The target was the Ig-like domain of human SPEG neighbor protein.

Target sequence: PRVLEPLKDVVLIEGSAAKLTCRISAFPDPFIRWSKDGKELRDGPKYRYVFEDPDVVALVVRDGELADLGQYSINVTNPFGQCSDSARIL

The binding site spanned several strands and their adjoining loops. It combined nonpolar target residues, including Pro30, Phe31, Ile32 and Phe51, with charged ones such as Asp29, Arg42 and Asp43. The binder was a nanobody that met this surface with CDR2, CDR3 and part of its framework.

Starting nanobody: EVQLVESGGGLVQAGGFLRLSCELRGSTLSLYAMAWFRQAPGKEREFVAGMTREGYTFEFVKGRFTISRDNAKSTVYLQMSSLKPEDTAIYFCARQGGPTRFLSESTFAYWGRGTQVTVSS

The predicted pose of the binder on its target:
Amino acid sequence: PRVLEPLKDVVLIEGSAAKLTCRISAFPDPFIRWSKDGKELRDGPKYRYVFEDPDVVALVVRDGELADLGQYSINVTNPFGQCSDSARIL
Amino acid sequence: EVQLVESGGGLVQAGGFLRLSCELRGSTLSLYAMAWFRQAPGKEREFVAGMTREGYTFEFVKGRFTISRDNAKSTVYLQMSSLKPEDTAIYFCARQGGPTRFLSESTFAYWGRGTQVTVSS
Repeated sequence: PRVLEPLKDVVLIEGSAAKLTCRISAFPDPFIRWSKDGKELRDGPKYRYVFEDPDVVALVVRDGELADLGQYSINVTNPFGQCSDSARIL
Repeated sequence: EVQLVESGGGLVQAGGFLRLSCELRGSTLSLYAMAWFRQAPGKEREFVAGMTREGYTFEFVKGRFTISRDNAKSTVYLQMSSLKPEDTAIYFCARQGGPTRFLSESTFAYWGRGTQVTVSS
């Protein structure tokens, strides 16, 4: 797997959503995991995994608050390897 | 109706081996990604191993578990080796919900009831 367009830092607006976006090239189809400060984030009401074909992967952090500031990472794993990228919500 | 039926779990001593089976009913096995997940008591469910629809495999257990399939029997297997007490969990088989380019736990829409694996020291 390879990161085609990296994550960029985003600014948190309290009460609003923040979206971290990247473009990923991988074959076969990869497994995606997002983490914050080393802890895996579950896809659900607070953190939403977004996949936009053909190659866009994003994480939406809903209802922004000060605790959401920090370093977020994506791990992209398939049978031939893995890659990762990180960015901060400020 | 899509159904997944796991079998093969049980009690095994550390260092031992087990093979789990997952029969897919009501769907064609080779058209979808398949995966094994596990959930230990008090823990979040986690991905163990997967197989793409093309037949490529990957796993997160440092080479100790191998996923395979038999399309004629509509069955996916998890060969477990060098088992450790920390592998104790309910193991779930799951099928991809649709033809997405990216996989995550939420992209798997069909789940079996699970099979218990207990590894004693």

Residues are numbered sequentially along each chain and belong to the nanobody unless assigned to the target. All structures and binding outcomes were computed predictions, with no affinity measurements behind them.

## Variant 1

Glu54→Gly, Phe102→His and Leu103→Thr were combined. Glu54 lay against target Phe27, and Phe102 among target Ile24, Pro30, Ile32, Phe51 and Val57. Leu103 touched target Phe31 and formed backbone hydrogen bonds with target Pro30 and Ile32. Predicted binding was greatly reduced, and no reliable pose emerged. Added polarity at a nonpolar patch may have been responsible, although no mutation was isolated.

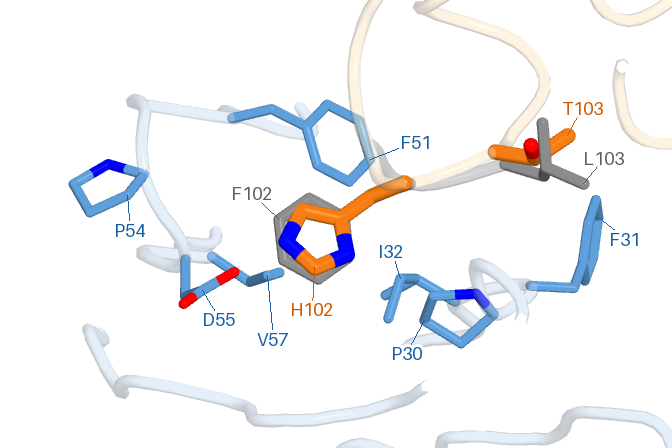
Phe102→His and Leu103→Thr near target Pro30, Phe31 and Phe51, with old side chains gray, new ones orange and target residues blue. Dashes in these pictures mark polar contacts in a single prediction; the text follows the consensus of the predictions, so the two can differ.

## Variant 2

Leu103→Glu altered the residue beside target Pro30 and Phe31, and Ser106→Thr replaced a hydrogen-bond partner of target Asp43. The variant was predicted to bind far more weakly and could not be placed with confidence. Burying a carboxylate against nonpolar rings was a plausible cause.

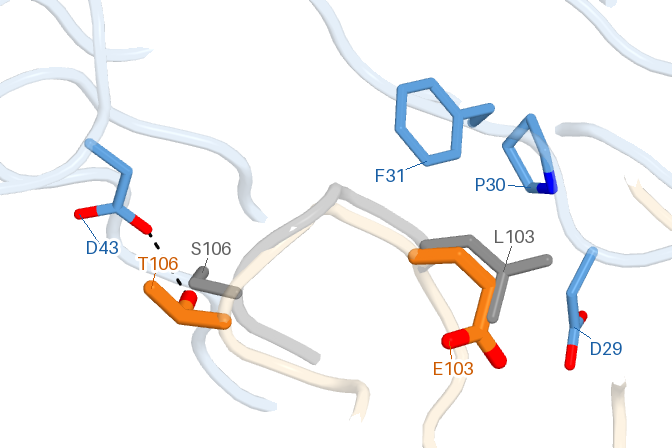
Leu103→Glu and Ser106→Thr near target Pro30, Phe31 and Asp43.

## Variant 3

Tyr56→Leu, Phe102→Gln and Ser104→Phe came next. Tyr56 rested on target Pro28, Pro79 and Phe80, Phe102 occupied the nonpolar patch, and Ser104 met target Tyr49 and Phe51. Together they were predicted to weaken binding severely. With no dependable pose, lost aromatic packing and crowding at 104 both remained possible explanations.

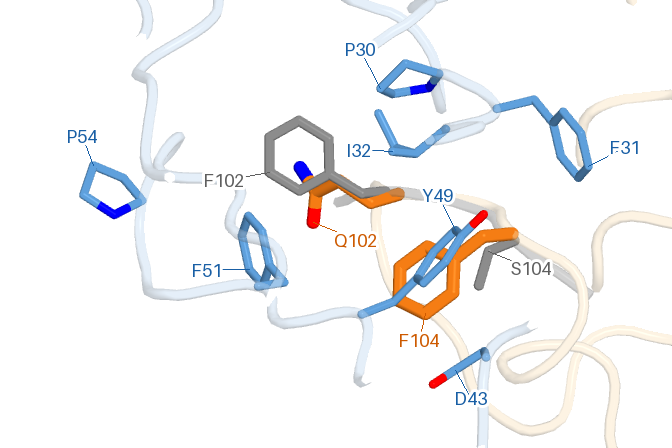
Phe102→Gln and Ser104→Phe near target Pro30, Tyr49 and Phe51.

## Variant 4

Thr52→Asn and Arg53→Pro in CDR2 accompanied Arg101→Asn in CDR3. Thr52 touched target Pro28, Arg53 grazed target Asp29, and Arg101 formed a salt bridge with that aspartate. Predicted binding was sharply reduced, leaving the pose uncertain. Proline may have distorted CDR2, compounding the removal of positive charge.

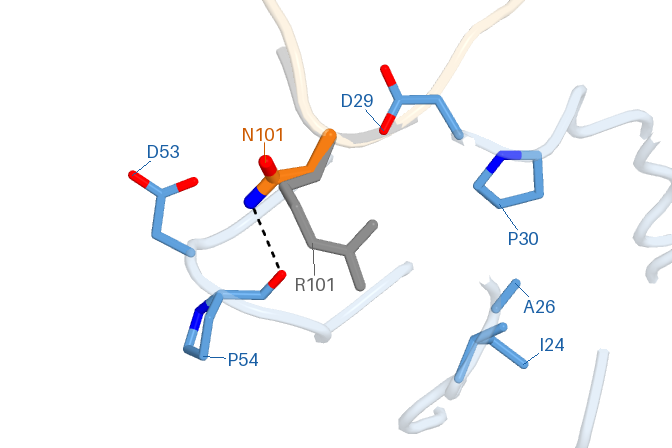
Arg101→Asn near target Ala26, Asp29 and Pro54.

## Variant 5

Leu103→Pro changed only the residue whose backbone paired with target Pro30 and Ile32. It was predicted to impair binding greatly, and no convincing complex formed. Proline lacks an amide hydrogen and restricts the backbone, so it probably could not maintain that pairing.

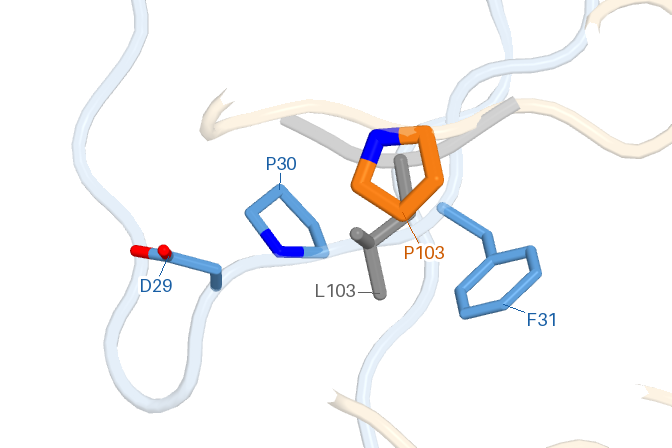
Leu103→Pro near target Asp29, Pro30 and Phe31.

## Variant 6

Ser104→Gly removed a side chain touching target Tyr49 and Phe51, while Glu105→Gln neutralized a salt-bridge partner of target Arg42. This variant was predicted to bind more weakly. Both new residues only brushed the target, and their original contacts were lost or faint. Either loss, or glycine's flexibility, could have contributed.

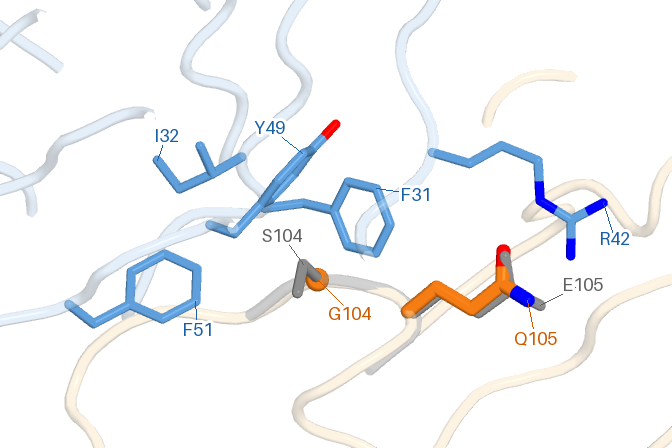
Ser104→Gly and Glu105→Gln near target Arg42, Tyr49 and Phe51.

## Variant 7

Arg101→Met replaced a residue that bridged to target Asp29 and hydrogen-bonded to the backbone of target Ala26 and Pro54. Predicted binding was essentially unchanged, and the starting design remained the current lead. Methionine lay against target Pro54, suggesting that nonpolar packing could offset the lost polar interactions.

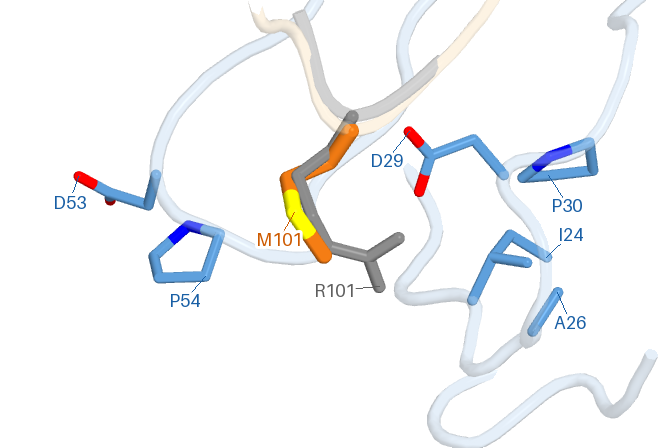
Arg101→Met near target Ala26, Asp29 and Pro54.

## Variant 8

Leu103→Ser shortened the side chain resting on target Pro30 and Phe31. The mutation was predicted to weaken binding. Serine kept the backbone hydrogen bonds and the contact with target Phe31, but no longer packed against target Pro30. Leucine's nonpolar bulk therefore seemed to matter alongside its backbone.

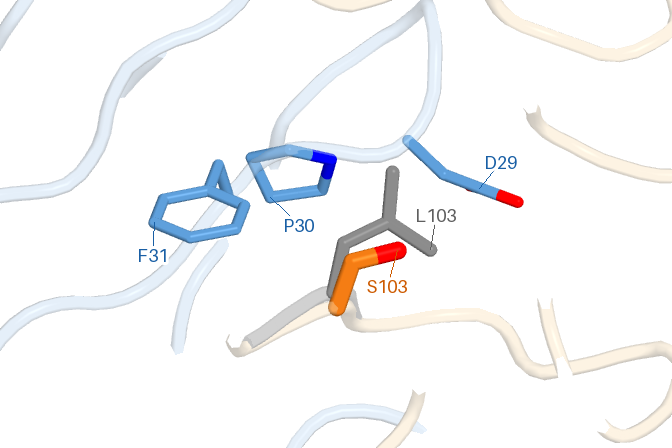
Leu103→Ser near target Asp29, Pro30 and Phe31.

## Variant 9

Glu54→Asp shortened the acidic CDR2 residue lying against target Phe27. The variant was predicted to bind more tightly and became the current lead. Asp54 scarcely reached that ring, but Thr52 now touched target Asp29, and Thr100 and the Arg101 backbone hydrogen-bonded to target Asp53. Meanwhile, Arg101 lost its hydrogen bond to target Pro54, and Ser104 its contact with target Phe51. The benefit may have come from the loops settling differently.

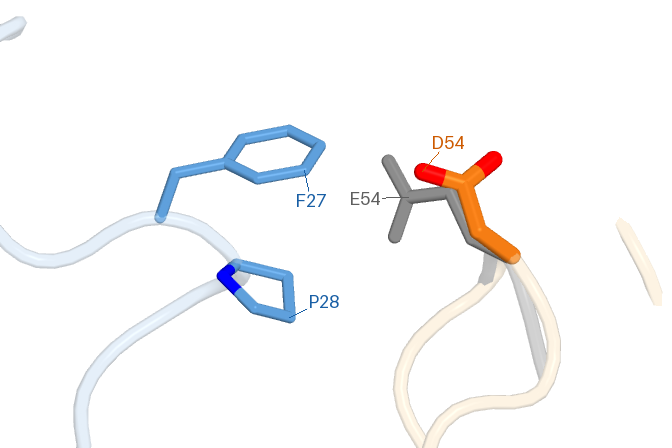
Glu54→Asp near target Phe27 and Pro28.

## Variant 10

Thr107→Arg lengthened a CDR3 side chain touching target Phe51. Predicted binding was greatly reduced. Arginine still met that ring, and Arg101 hydrogen-bonded to the backbone of target Ala26 and Pro54, but the newly gained contacts with target Asp29 and Asp53 disappeared. In this background, arginine apparently disturbed the loop arrangement.

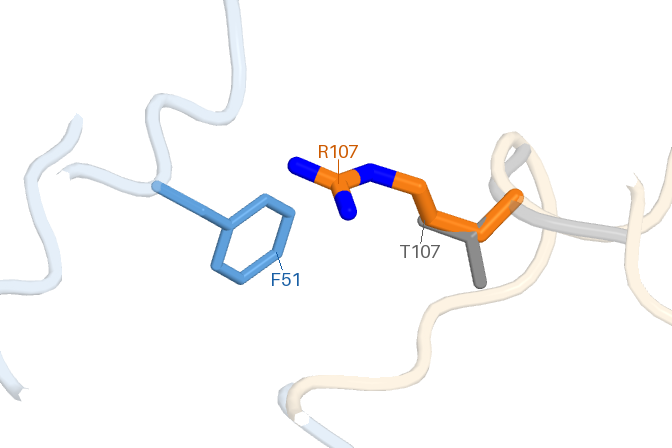
Thr107→Arg beside target Phe51.

## Variant 11

Arg53→Lys was paired with Arg101→Asn. Arg53 skimmed target Asp29, while Arg101 formed a salt bridge with it and a backbone hydrogen bond to target Asp53. The pair was predicted to impair binding. Lys53 took over the salt bridge and Asn101 bonded to the backbone of target Pro54, but neighboring residues lost packing against both target aspartates. Since methionine had been tolerated at 101, lost side-chain length may have mattered more than charge.

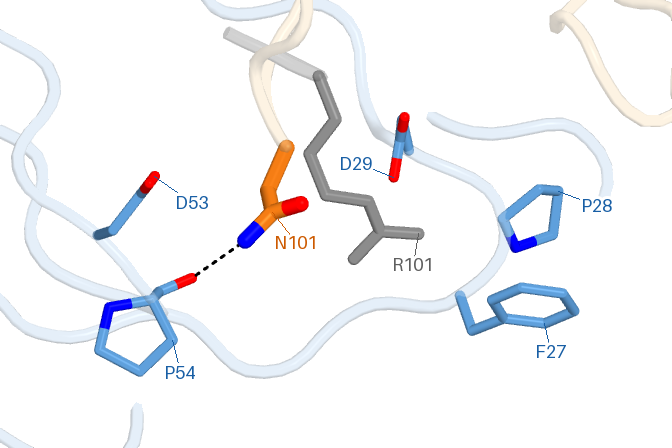
Arg101→Asn near target Asp29, Asp53 and Pro54.

## Variant 12

Phe102→Leu, Ser106→Tyr and Thr107→Arg changed the residues touching the target's nonpolar patch, Asp43 and Phe51, respectively. Predicted binding was improved, and all three entered the current lead.

Leu102 retained most of the patch. Tyr106 lay along target Arg42, Asp43 and Tyr49 and hydrogen-bonded to that aspartate's backbone, while Arg107 formed a salt bridge with target Asp53. These gains plausibly outweighed the lost hydrogen bonds to target Asp53 and the approach of Asp54 to like-charged target Asp29. No single mutation could be credited, but the contrast with variant 10 suggested that the effect of Arg107 depended on its neighbors.

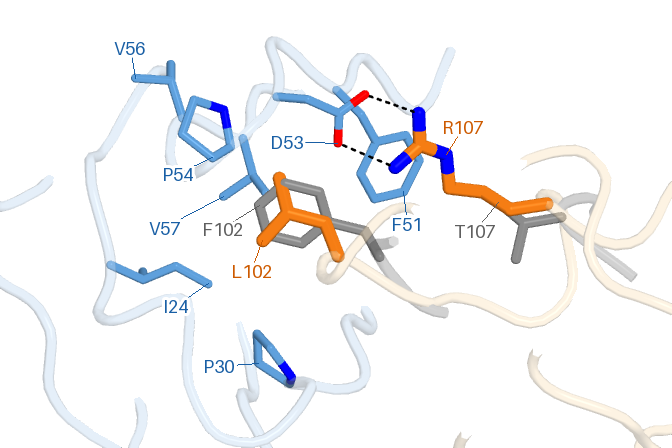
Phe102→Leu and Thr107→Arg near target Ile24, Phe51 and Asp53.

## Variant 13

Ser104→Tyr enlarged a small residue adjoining target Phe51. The variant was predicted to bind far more weakly and had no reliable pose. There was probably too little room for a ring.

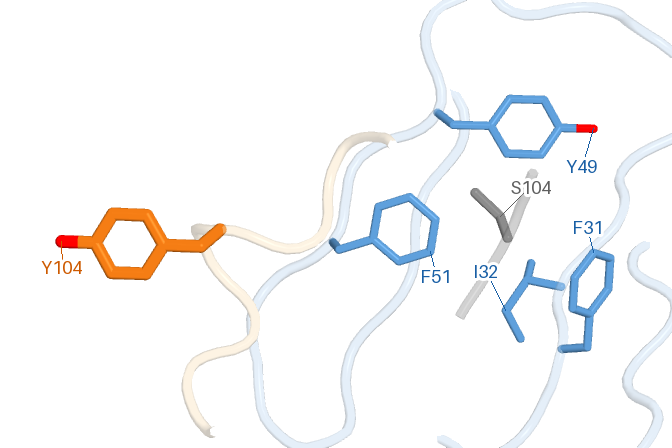
Ser104→Tyr, laid onto the earlier design's pose, near target Phe31, Tyr49 and Phe51.

## Variant 14

Leu103→Phe replaced the backbone-paired leucine, which now rested on target Asp29 and Phe31. It was predicted to weaken binding greatly, and the complex was poorly defined. Taken with the earlier substitutions, this suggested that the position required leucine's size and shape as well as its hydrophobicity.

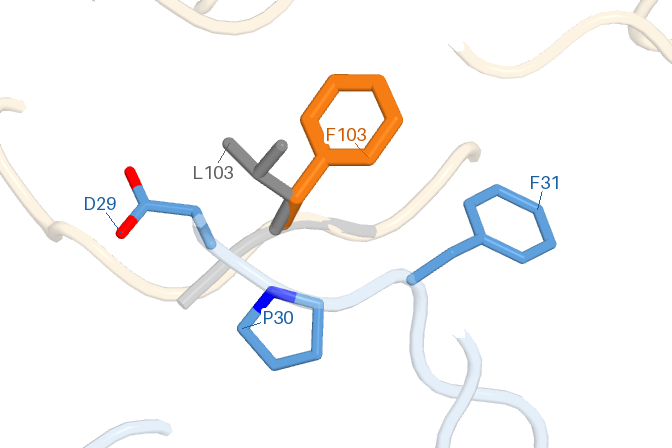
Leu103→Phe near target Asp29, Pro30 and Phe31.

## Variant 15

Arg53→Ser, Tyr106→Phe and Arg107→Tyr were introduced together. Arg53 lightly touched target Asp29, Tyr106 hydrogen-bonded to the backbone of target Asp43, and Arg107 paired with target Asp53. Predicted binding was much reduced, with no trustworthy pose. Removing a hydroxyl and positive charges facing acidic residues was a likely cause, though their effects could not be separated.

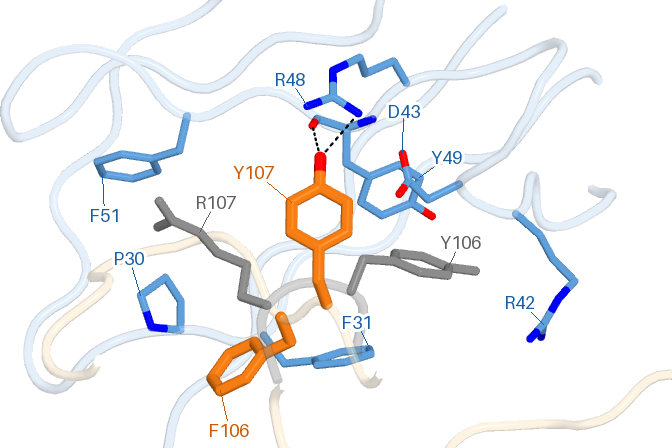
Tyr106→Phe and Arg107→Tyr near target Arg42, Asp43 and Phe51.

## Variant 16

Leu31→Ser in CDR1 and Ala109→Lys in CDR3 changed residues with no persistent target contact. They were predicted to strengthen binding and were carried into the current lead. Neither new residue engaged the target steadily, although framework Phe37 regained contact with target Phe31. The contacts did not clearly explain the improvement.

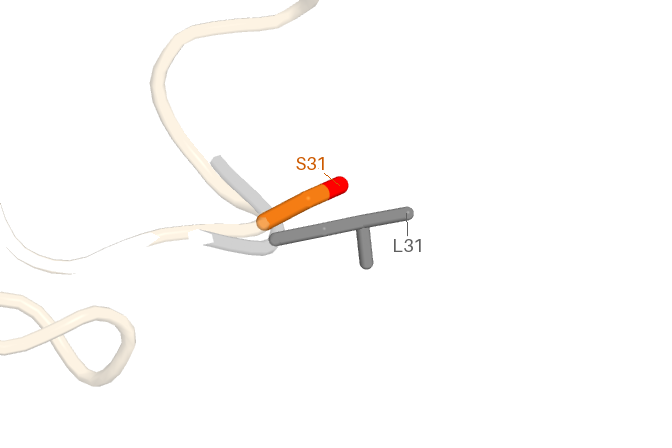
Leu31→Ser, with no target residue close enough to be drawn.

## Variant 17

Tyr106→Phe was combined with Phe108→Pro. Tyr106 hydrogen-bonded to target Arg42 and the backbone of target Asp43, whereas Phe108 only grazed target Phe31. The variant was predicted to bind much more weakly and could not be reliably positioned. Both variants carrying Phe106 thus fared poorly, hinting that the hydroxyl mattered, but proline might also have deformed CDR3.

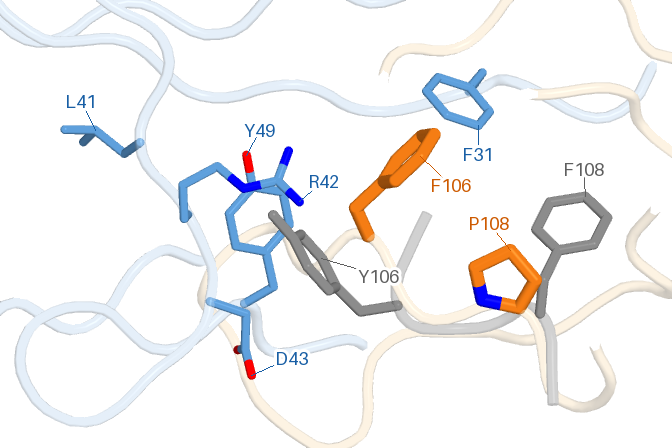
Tyr106→Phe and Phe108→Pro, laid onto the earlier design's pose, near target Phe31, Arg42 and Asp43.

## The final design

Variant 16 was the best overall and was predicted to bind far more tightly than the starting nanobody. It carried Leu31→Ser, Glu54→Asp, Phe102→Leu, Ser106→Tyr, Thr107→Arg and Ala109→Lys.

Final sequence: EVQLVESGGGLVQAGGFLRLSCELRGSTLSSYAMAWFRQAPGKEREFVAGMTRDGYTFEFVKGRFTISRDNAKSTVYLQMSSLKPEDTAIYFCARQGGPTRLLSEYRFKYWGRGTQVTVSS

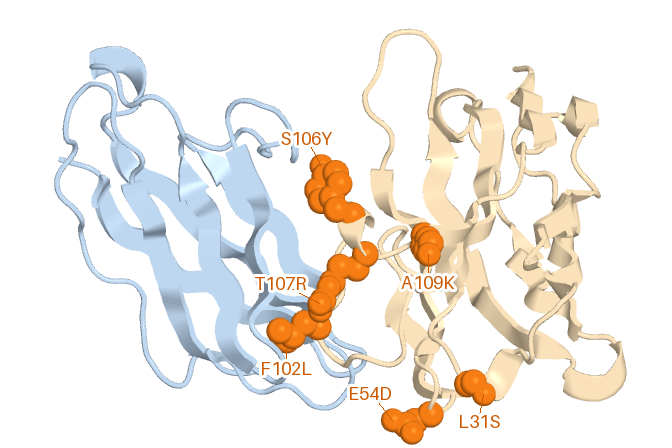
The final complex, with the target pale blue, the nanobody pale orange and side chains differing from the start as orange spheres.

The predictions favored an interface centered on CDR3: leucine at 103 with its backbone paired to target Pro30 and Ile32, leucine or phenylalanine at 102, and a small serine at 104. Around this core, they favored Glu105 facing target Arg42, tyrosine at 106 and, in the company of Leu102 and Tyr106, arginine at 107 facing target Asp53. Position 101 accepted a long side chain, charged or not, and aspartate was preferred to glutamate at 54. Phe37, Phe47, Tyr56 and Phe58 supplied aromatic packing around target Phe31, Pro28 and Pro79, though none was varied alone.

The predictions disfavored polar, proline or aromatic replacements at 103 and bulky rings at 104. They also disfavored combinations that made 102 polar, shortened 101, neutralized 105 or removed the hydroxyl at 106.